Antibody substitutions against a bacterial TRASH domain-containing protein

Target, a bacterial TRASH domain-containing protein: MKLLLLIVIVYLTYRAVKSWLLRNLQVPGQNAPHNPKIDDVMVKDPVCGVYFPRREGVELRHKGQEFIFCSEKCRDRFLEENVEL

Starting antibody Fv, numbered sequentially along VH and along VL: VH: DVQLQESGPSLVKPSQTLSLTCSVTGDSITDGGWSWIRKFPGNRLEYMGYVNAKGNTFYNPSLKSRISITRDTSKNQYYLDLNSVTTEDTATYYCANFSLKYWGQGTLVTVSA VL: DIVLTQSPATLSVTPGNSVSLSCRASQSVENQLHWYQQKSHESPRLLIKYVTSRMSGIPSRFSGSGSGTDFTLSINSVETEDFGMYFCQQNYRNPFTFGGGTKLEIK

Structure prediction before any mutation:
């Protein structure tokens, strides 16, 4: 009887740890799987200098160039200083 | 939440300077850029200019030397001065942030003798 | 200056029908084209930024498409609260400019 309870406790502990590990190894993400390795690349925001994953960035296509920002605030700040007459 | 409110006179005489104040709450005016836009009778919108987070300005060339946009960071306000107005400057004036997401309610300014 | 030409100037529609509003730029603005709604006695309201990105709280019946010089705002199943003026706006080059607007009215 005591041995069976011990086995049950070990099993439940294992399941809790496994669930915790799977949850911690699973980053909240997209509904669909992603394959592009480029989106996992860390990039630097040209305005604030913060490094962030490319897939979390906000894009701007300006003068035929693509820029990636960590936030819409940084994108707006870039435009405030870089829009030509 | 960011809120903007225009204030100033509703009637200005020709050749005078139109002066408006935008009071900003919910954000510091040094954390972004701020714009002035006007809407003429007949529903035509004109972008007048902006002051950026660093305090540098851009003005629509159509307004050229007549326009000045300034700010007072201690009051969290920014200002529009439009010199030498004519009846053609009659419009509803709006303040807004740089991305034009947050707008004031607008103030009608009539230029009339 | 970049001229934004909106057509039609007036669009009459029965609620429940779908409409498309056109904005044409005199030169490429890439994706820096934005859509605003203005109802009587109200300030302009940003609906869609960067051609396709709908603002928070804007119903999904609003959608945008296009690139470069030709842009479209689509409203599926128009509701009575949708009537008013619609403007496109570019922030690609200074001075920033607005289109002349399309009035959406009940048929």
């Amino acid at each position: 009887m005591k041995l069976l309870l011990l086995i049950v406790i070990v099993y439940l502990t294992y399941r809790a740890v496994k669930s915790w590990l799977l949850r911690n190894l699973q980053v909240p993400g997209q509904n669909a799987p992603h394959n592009p390795k480029i989106d996992d690349v860390m990039v630097k925001d040209p305005v604030c200098g913060v490094y962030f994953p490319r897939r979390e960035g906000v894009e701007l296509r300006h003068k035929g160039q693509e820029f990636i920002f960590c936030s819409e605030k940084c994108r707006d700040r870039f435009l405030e200083e870089n829009v030509e007459l | 939440d960011v809120q903007l409110q225009e204030s100033g006179p509703s009637l200005v005489k020709p050749s005078q300077t139109l002066s408006l104040t935008c009071s900003v709450t919910g954000d510091s005016i040094t954390d972004g850029g701020w714009s002035w836009i006007r809407k003429f009778p007949g529903n035509r919108l004109e972008y007048m200019g902006y002051v950026n987070a660093k305090g540098n300005t851009f003005y629509n060339p159509s307004l050229k030397s007549r326009i000045s946009i300034t700010r007072d960071t201690s009051k969290n306000q920014y200002y529009l001065d439009l010199n030498s107005v004519t009846t053609e400057d009659t419009a509803t004036y709006y303040c807004a942030n740089f991305s034009l997401k947050y707008w004031g309610q607008g103030t009608l300014v009539t230029v009339s003798a | 200056d970049i001229v934004l030409t909106q057509s039609p100037a007036t669009l009459s529609v029965t609620p429940g029908n779908s409409v498309s509003l056109s904005c044409r730029a005199s030169q490429s603005v890439e994706n820096q084209l934005h859509w605003y709604q203005q109802k009587s006695h109200e300030s302009p309201r940003l609906l869609i930024k960067y051609v396709t990105s709908r603002m928070s709280g804007i119903p999904s019946r609003f959608s945008g498409s296009g690139s470069g010089t030709d842009f479209t705002l689509s409203i599926n199943s128009v509701e009575t609260e949708d009537f008013g003026m619609y403007f496109c706006q570019q922030n690609y080059r200074n001075p920033f400019t607005f289109g002349g607007g399309t009035k959406l009215e009940i048929k």

All structures here are computer models, and the effects on binding are estimates that no experiment has tested.

1. What does VH Ala53Phe do in CDR-H2? Prediction: The substitution is predicted to improve binding. Alanine rests against target Arg77 and makes a backbone hydrogen bond to Glu80. Phenylalanine keeps both contacts and extends across Glu80 and Glu81. Although these helical target residues have charged tips, their carbon stems probably offer the ring a useful surface. This design becomes the running best.

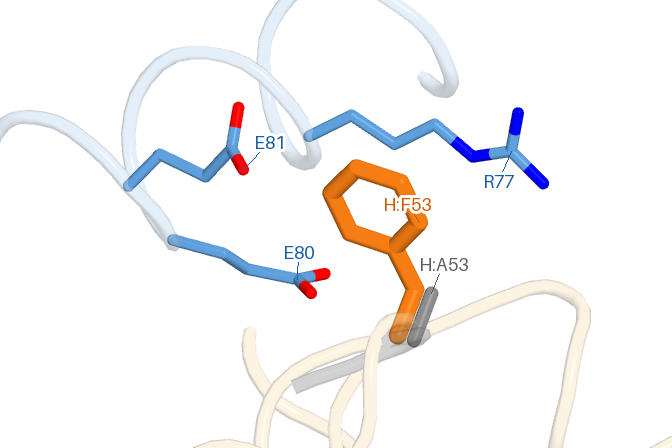
VH Ala53Phe beside target Arg77, Glu80 and Glu81, with the old side chain gray, the new one orange and target residues blue. Each close-up shows one of several predicted models, with close polar atoms joined by dashes; the text counts only contacts that most of the models share.

2. How does VL Gln32Trp fare in CDR-L1? Prediction: Predicted binding is weaker. Glutamine lies against Leu60 and hydrogen-bonds to His62, both on a target strand. The tryptophan variant cannot be placed reliably, so its contacts are unknown. A bulky, rigid ring may be a poor substitute for the slender amide, and glutamine stays.

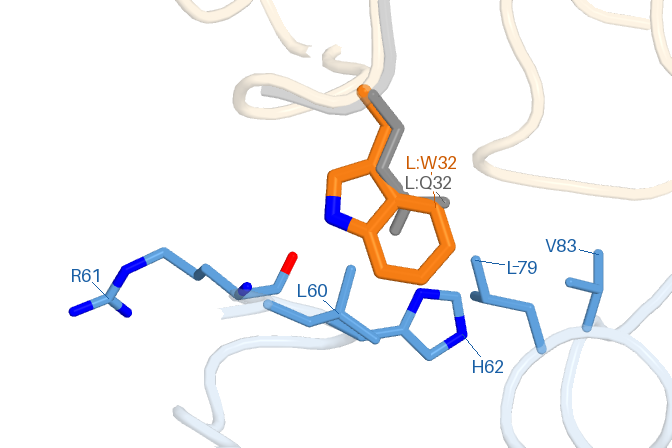
VL Gln32Trp, overlaid on the earlier design's pose, with target Leu60, Arg61, His62, Leu79 and Val83.

3. What follows from VL Asn91Met in CDR-L3? Prediction: Predicted binding is essentially unchanged. Asparagine only grazes target Leu79 and Val83, and methionine grazes Val83 alone, so the greasier side chain finds little to cover. Elsewhere, a backbone hydrogen bond forms from VL Tyr92 to target Lys63, while some VL contacts with target Leu60, Arg61 and Leu85 disappear. The running best stands.

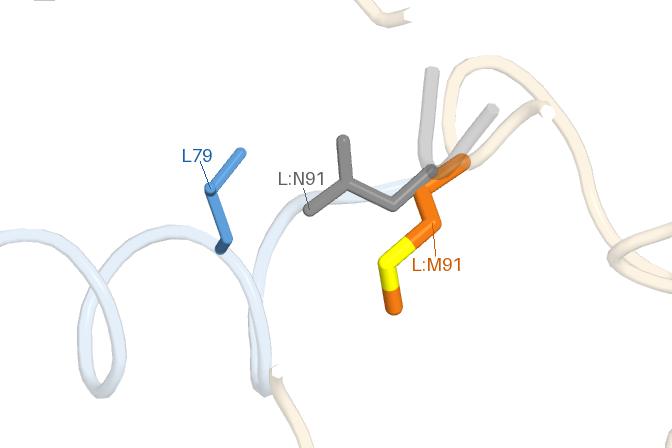
VL Asn91Met near target Leu79.

4. What happens with VH Phe98Ala + VL Tyr50Val? Prediction: Predicted binding is much weaker. In the running best, VH Phe98 in CDR-H3 covers target Leu79 and Glu80, and VL Tyr50 in CDR-L2 leans on target Arg75. The variant has no dependable modeled position. Removing both rings plausibly strips support from the target helix, but their separate effects are unknown. Neither substitution is kept.

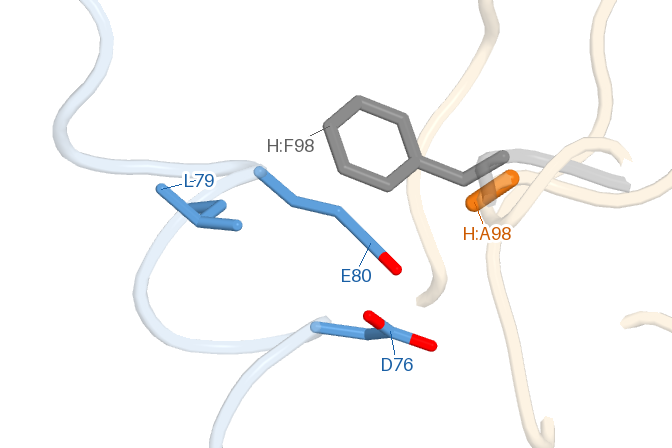
VH Phe98Ala, overlaid on the earlier design's pose, with target Asp76, Leu79 and Glu80.

5. How does VH Asn52Arg + VL Tyr92Trp compare? Prediction: The pair leaves predicted binding about the same. VH Arg52 retains the asparagine's contact with target Glu80, adding a hydrogen bond to its backbone and a salt bridge to Glu81. VL Trp92 reaches target His62 as well as Lys63, which the tyrosine already touches. Further polar contacts form elsewhere, but VH Phe53 loses its packing against target Glu80 and Glu81, and VH Tyr50 loses its hydrogen bond. Gains and losses may cancel, and the pair is set aside.

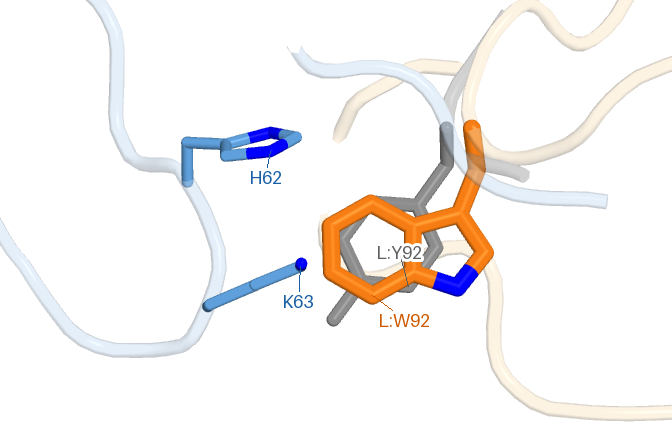
VL Tyr92Trp beside target His62 and Lys63.

6. What is the effect of VH Phe98Asn? Prediction: It is predicted to impair binding. Asparagine still touches target Glu80 and now hydrogen-bonds to it, but the ring's contact with Leu79 is gone. VH Phe53 also loses its packing against target Glu80. The new polar contacts, including a salt bridge from VL Arg93 to target Glu84, apparently cannot make up for the aromatic surface. Phenylalanine remains.

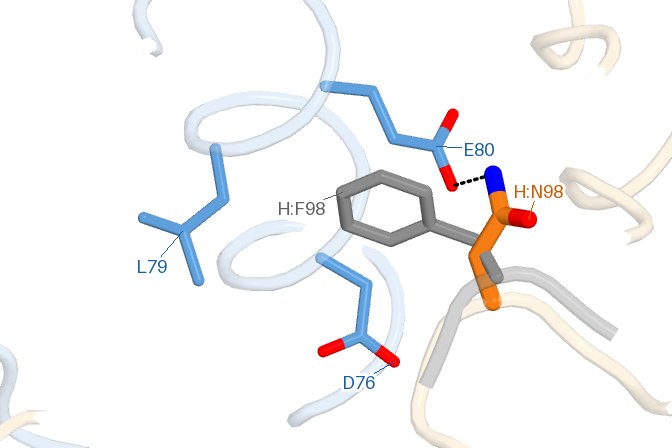
VH Phe98Asn with target Asp76, Leu79 and Glu80.

7. What comes of VH Gly33His + VH Phe58Leu? Prediction: A large drop in binding is predicted. VH Gly33 in CDR-H1 hydrogen-bonds through its backbone to target Glu80, while VH Phe58 in CDR-H2 touches target Leu85. The variant's placement is too uncertain to describe. Histidine could crowd the close backbone approach, or leucine could supply too little surface. Both are discarded.

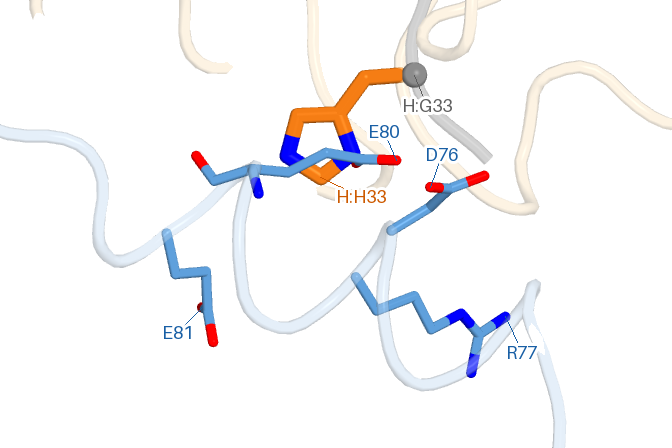
VH Gly33His, overlaid on the earlier design's pose, with target Asp76, Arg77, Glu80 and Glu81.

8. What does VL Glu30Asp do in CDR-L1? Prediction: Predicted binding hardly moves. Both acids lie against target Arg61 and hydrogen-bond to the backbone of the loop residues Lys63 and Gly64. The carboxylate seems able to reach this loop at either length. The running best keeps glutamate.

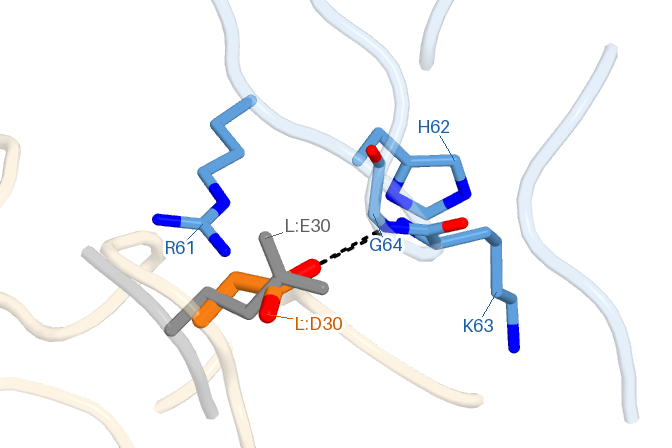
VL Glu30Asp with target Arg61, His62, Lys63 and Gly64.

9. How does VH Phe53Tyr + VL Tyr50His fare? Prediction: Together they are predicted to impair binding. VH Tyr53 gains a hydrogen bond to target Glu81 and keeps the backbone bond to Glu80, but no longer lies across Glu80. VL His50 still meets target Arg75, with a smaller ring. The framework residue VL Lys49 loses its salt bridge to target Glu72, while VH Asp31 gains one to target Lys73. Reduced aromatic coverage may be the cost, though either substitution could be responsible. Neither carries forward.

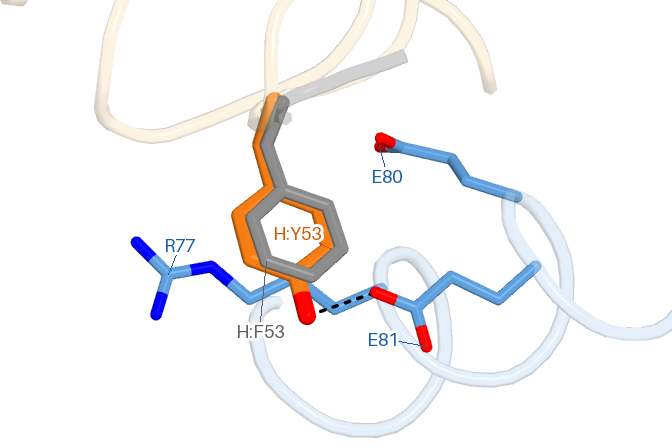
VH Phe53Tyr beside target Arg77, Glu80 and Glu81.

10. What results from VH Phe98Val + VL Arg93Pro? Prediction: Predicted binding is far weaker, and no trustworthy placement emerges. Valine probably lacks the reach of the VH ring over target Leu79 and Glu80. VL Arg93 in CDR-L3 sits near the like charge of target Lys63, but also touches Leu85 and hydrogen-bonds to its backbone. Proline removes that charge and constrains the loop. The two effects cannot be separated, and the running best is retained.

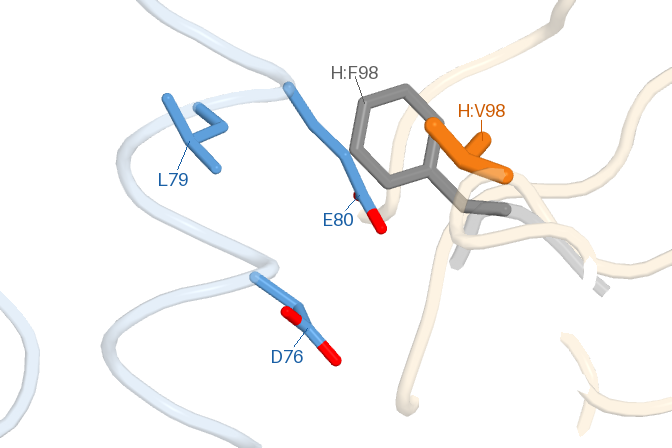
VH Phe98Val with target Asp76, Leu79 and Glu80.

11. What happens with VH Gly32Arg + VH Asn52Ser? Prediction: Predicted binding is stronger. VH position 32 in CDR-H1 only brushes target Glu80, whether it is glycine or arginine. VH Ser52 preserves the contact with target Glu80 and adds a hydrogen bond to Glu81. VH Asn56 also bonds to that glutamate, while the salt bridge from VH Lys54 disappears and some CDR-L3 contacts loosen. Compact polar groups may suit target Glu81, although neither substitution is tested alone. Both enter the running best.

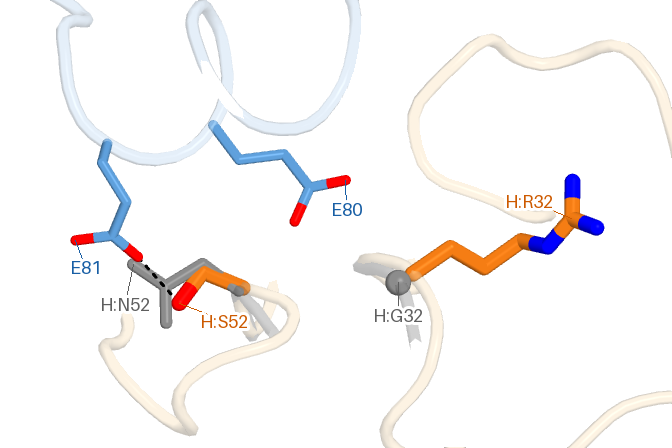
VH Asn52Ser + VH Gly32Arg with target Glu80 and Glu81.

12. What is the effect of VH Tyr50Arg + VL Arg93Ser? Prediction: This pair is predicted to improve binding. VH Tyr50 in CDR-H2 lies against target Glu80 and hydrogen-bonds to its backbone, whereas arginine only skims Glu80 and Val83. VL Ser93 replaces a positive charge near target Lys63 with a hydrogen bond to it. Packing also appears between VH Phe98 and target Asp76, VL Gln32 and target His62, and VL Asn94 and target Val83. Relief of repulsion and closer seating are plausible explanations for the joint gain. Both substitutions carry forward.

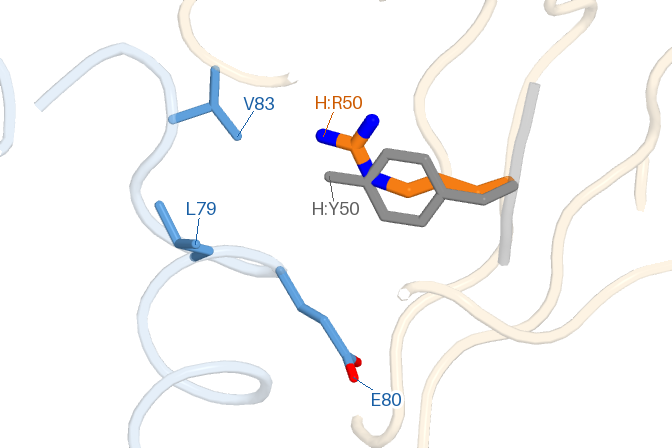
VH Tyr50Arg near target Leu79, Glu80 and Val83.

13. What follows from VH Arg50Tyr + VL Tyr92Arg? Prediction: Predicted binding weakens. VH Tyr50 recovers its contacts with target Glu80, but the packing gained elsewhere in round 12 vanishes. VL Arg92 still touches target Lys63, yet loses the backbone hydrogen bond to it and brings a like charge close. Repulsion, altered seating or both may account for the decline. The running best stays.

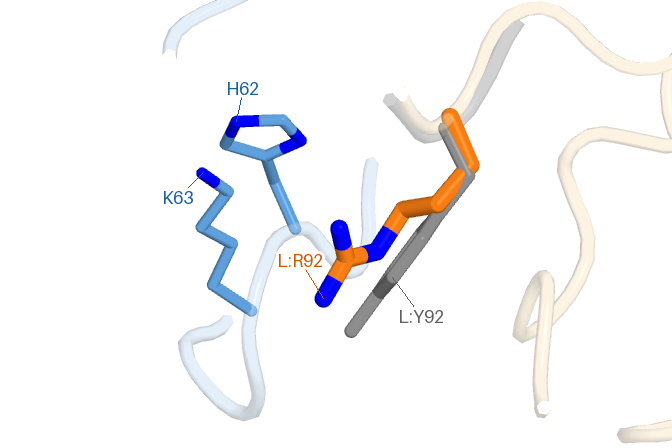
VL Tyr92Arg beside target His62 and Lys63.

14. How does VH Lys54Arg + VL Ser53Gln compare? Prediction: No clear change in binding is predicted. In CDR-H2, arginine rests against target Glu81 just as lysine does. In CDR-L2, serine has no lasting target contact and glutamine merely brushes target Glu72. VH Phe53 loses its packing against target Glu80, without an evident cost. The pair is not adopted.

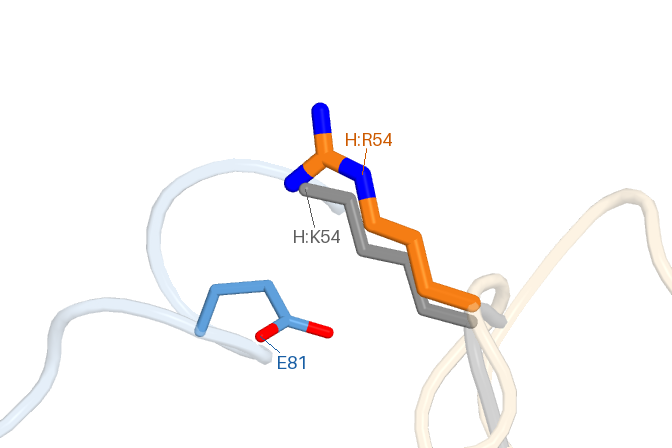
VH Lys54Arg beside target Glu81.

15. What does VL Ser53Gln do alone? Prediction: Predicted binding stays level. The longer side chain again makes only glancing contact with target Glu72, where serine makes no steady contact at all. This position probably lies too near the edge of the interface for the amide to matter, and serine stays.

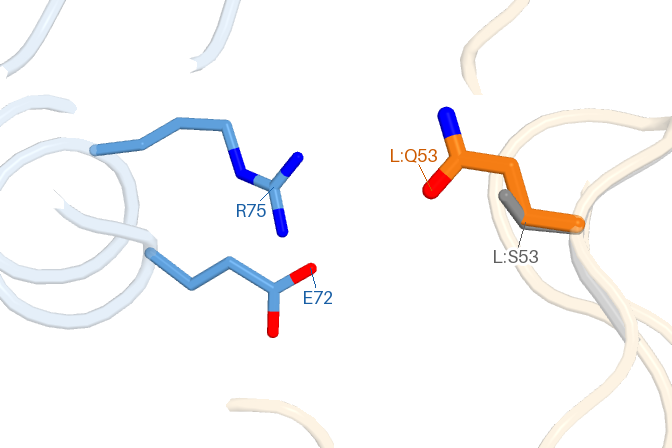
VL Ser53Gln near target Glu72 and Arg75.

16. How does VH Phe98Leu fare? Prediction: It is predicted to impair binding severely. Phenylalanine now spans target Asp76, Leu79 and Glu80, while the leucine variant cannot be positioned with confidence. Hydrophobic character alone seems insufficient, which suggests that the ring's breadth and flat shape matter. Asparagine does less damage in round 6, perhaps through its hydrogen bond, though in an earlier design. Phenylalanine is retained.

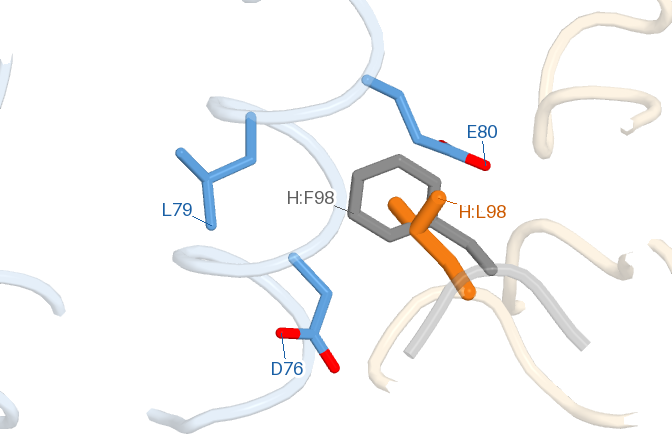
VH Phe98Leu with target Asp76, Leu79 and Glu80.

17. What comes of VL Ser93Arg + VL Phe96Tyr? Prediction: Predicted binding is weaker. VL Arg93 exchanges the hydrogen bond to target Lys63 for a close like charge. Also in CDR-L3, VL Tyr96 gives up the phenylalanine's contact with target Val83 and only grazes Leu79. Some contacts with target Glu80 form and others break. Both renewed repulsion and lost nonpolar contact could contribute, and neither substitution is kept.

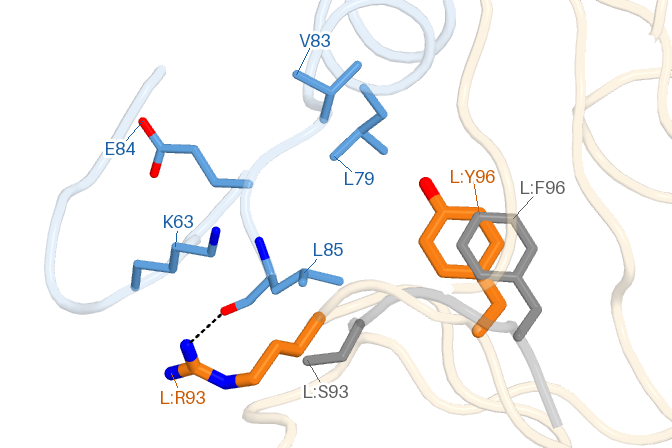
VL Ser93Arg + VL Phe96Tyr with target Lys63, Leu79, Val83, Glu84 and Leu85.

18. What does VH Lys54Arg do alone? Prediction: Predicted binding is about the same. Either long, basic side chain lies against target Glu81 without forming a salt bridge, so the guanidinium group appears to add little. Lysine stays.

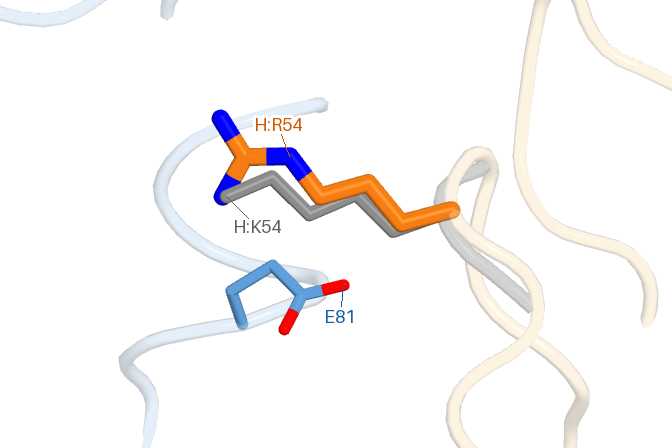
VH Lys54Arg next to target Glu81.

The overall best is the design from round 12, carrying VH Gly32Arg + VH Tyr50Arg + VH Asn52Ser + VH Ala53Phe + VL Arg93Ser. Its predicted binding is much stronger than that of the starting antibody, with moderate confidence in the modeled interface.

Final sequence: VH: DVQLQESGPSLVKPSQTLSLTCSVTGDSITDRGWSWIRKFPGNRLEYMGRVSFKGNTFYNPSLKSRISITRDTSKNQYYLDLNSVTTEDTATYYCANFSLKYWGQGTLVTVSA VL: DIVLTQSPATLSVTPGNSVSLSCRASQSVENQLHWYQQKSHESPRLLIKYVTSRMSGIPSRFSGSGSGTDFTLSINSVETEDFGMYFCQQNYSNPFTFGGGTKLEIK

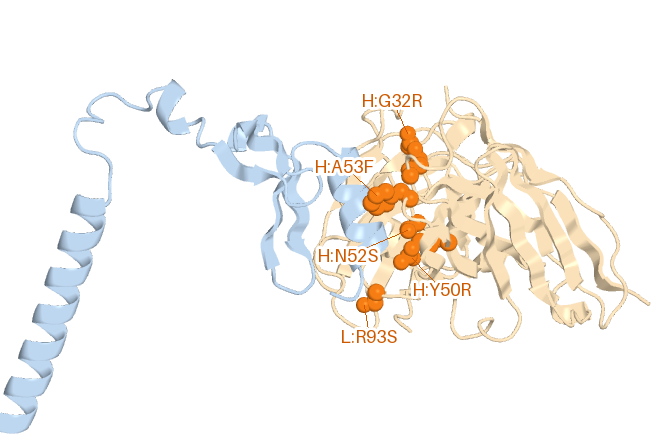
The whole final complex, with the target pale blue, the binder pale orange and the side chains that differ from the start as orange spheres.

Against this target, the predictions favor aromatic rings along the helix. Phenylalanine at VH 98 covers target Asp76, Leu79 and Glu80, and every design that replaces it fares worse. Phenylalanine at VH 53 covers target Arg77 and Glu80, and is the only gain traced to a single substitution. VL Tyr50 against target Arg75 and VL Phe96 against target Val83 also seem worth keeping, though they are changed only in pairs.

Around these rings, the predictions favor well-placed hydrogen bonds: the backbone of VH Gly33 to target Glu80, compact polar side chains at VH 52 and 56 to target Glu81, and glutamine at VL 32 to target His62. The target loop at Lys63 and Gly64 accepts either acid at VL 30 and appears to prefer neutral residues at VL 92 and 93. VH Arg32 and VH Arg50 belong to favorable pairs, but their faint contacts do not explain the gains.

The predictions argue against a smaller side chain at VH 98 or tryptophan at VL 32 and, less certainly, against bulk at VH 33 or positive charge beside target Lys63. Extra salt bridges or hydrogen bonds bring no predicted advantage in the rounds where they come at the expense of aromatic contact with the helix.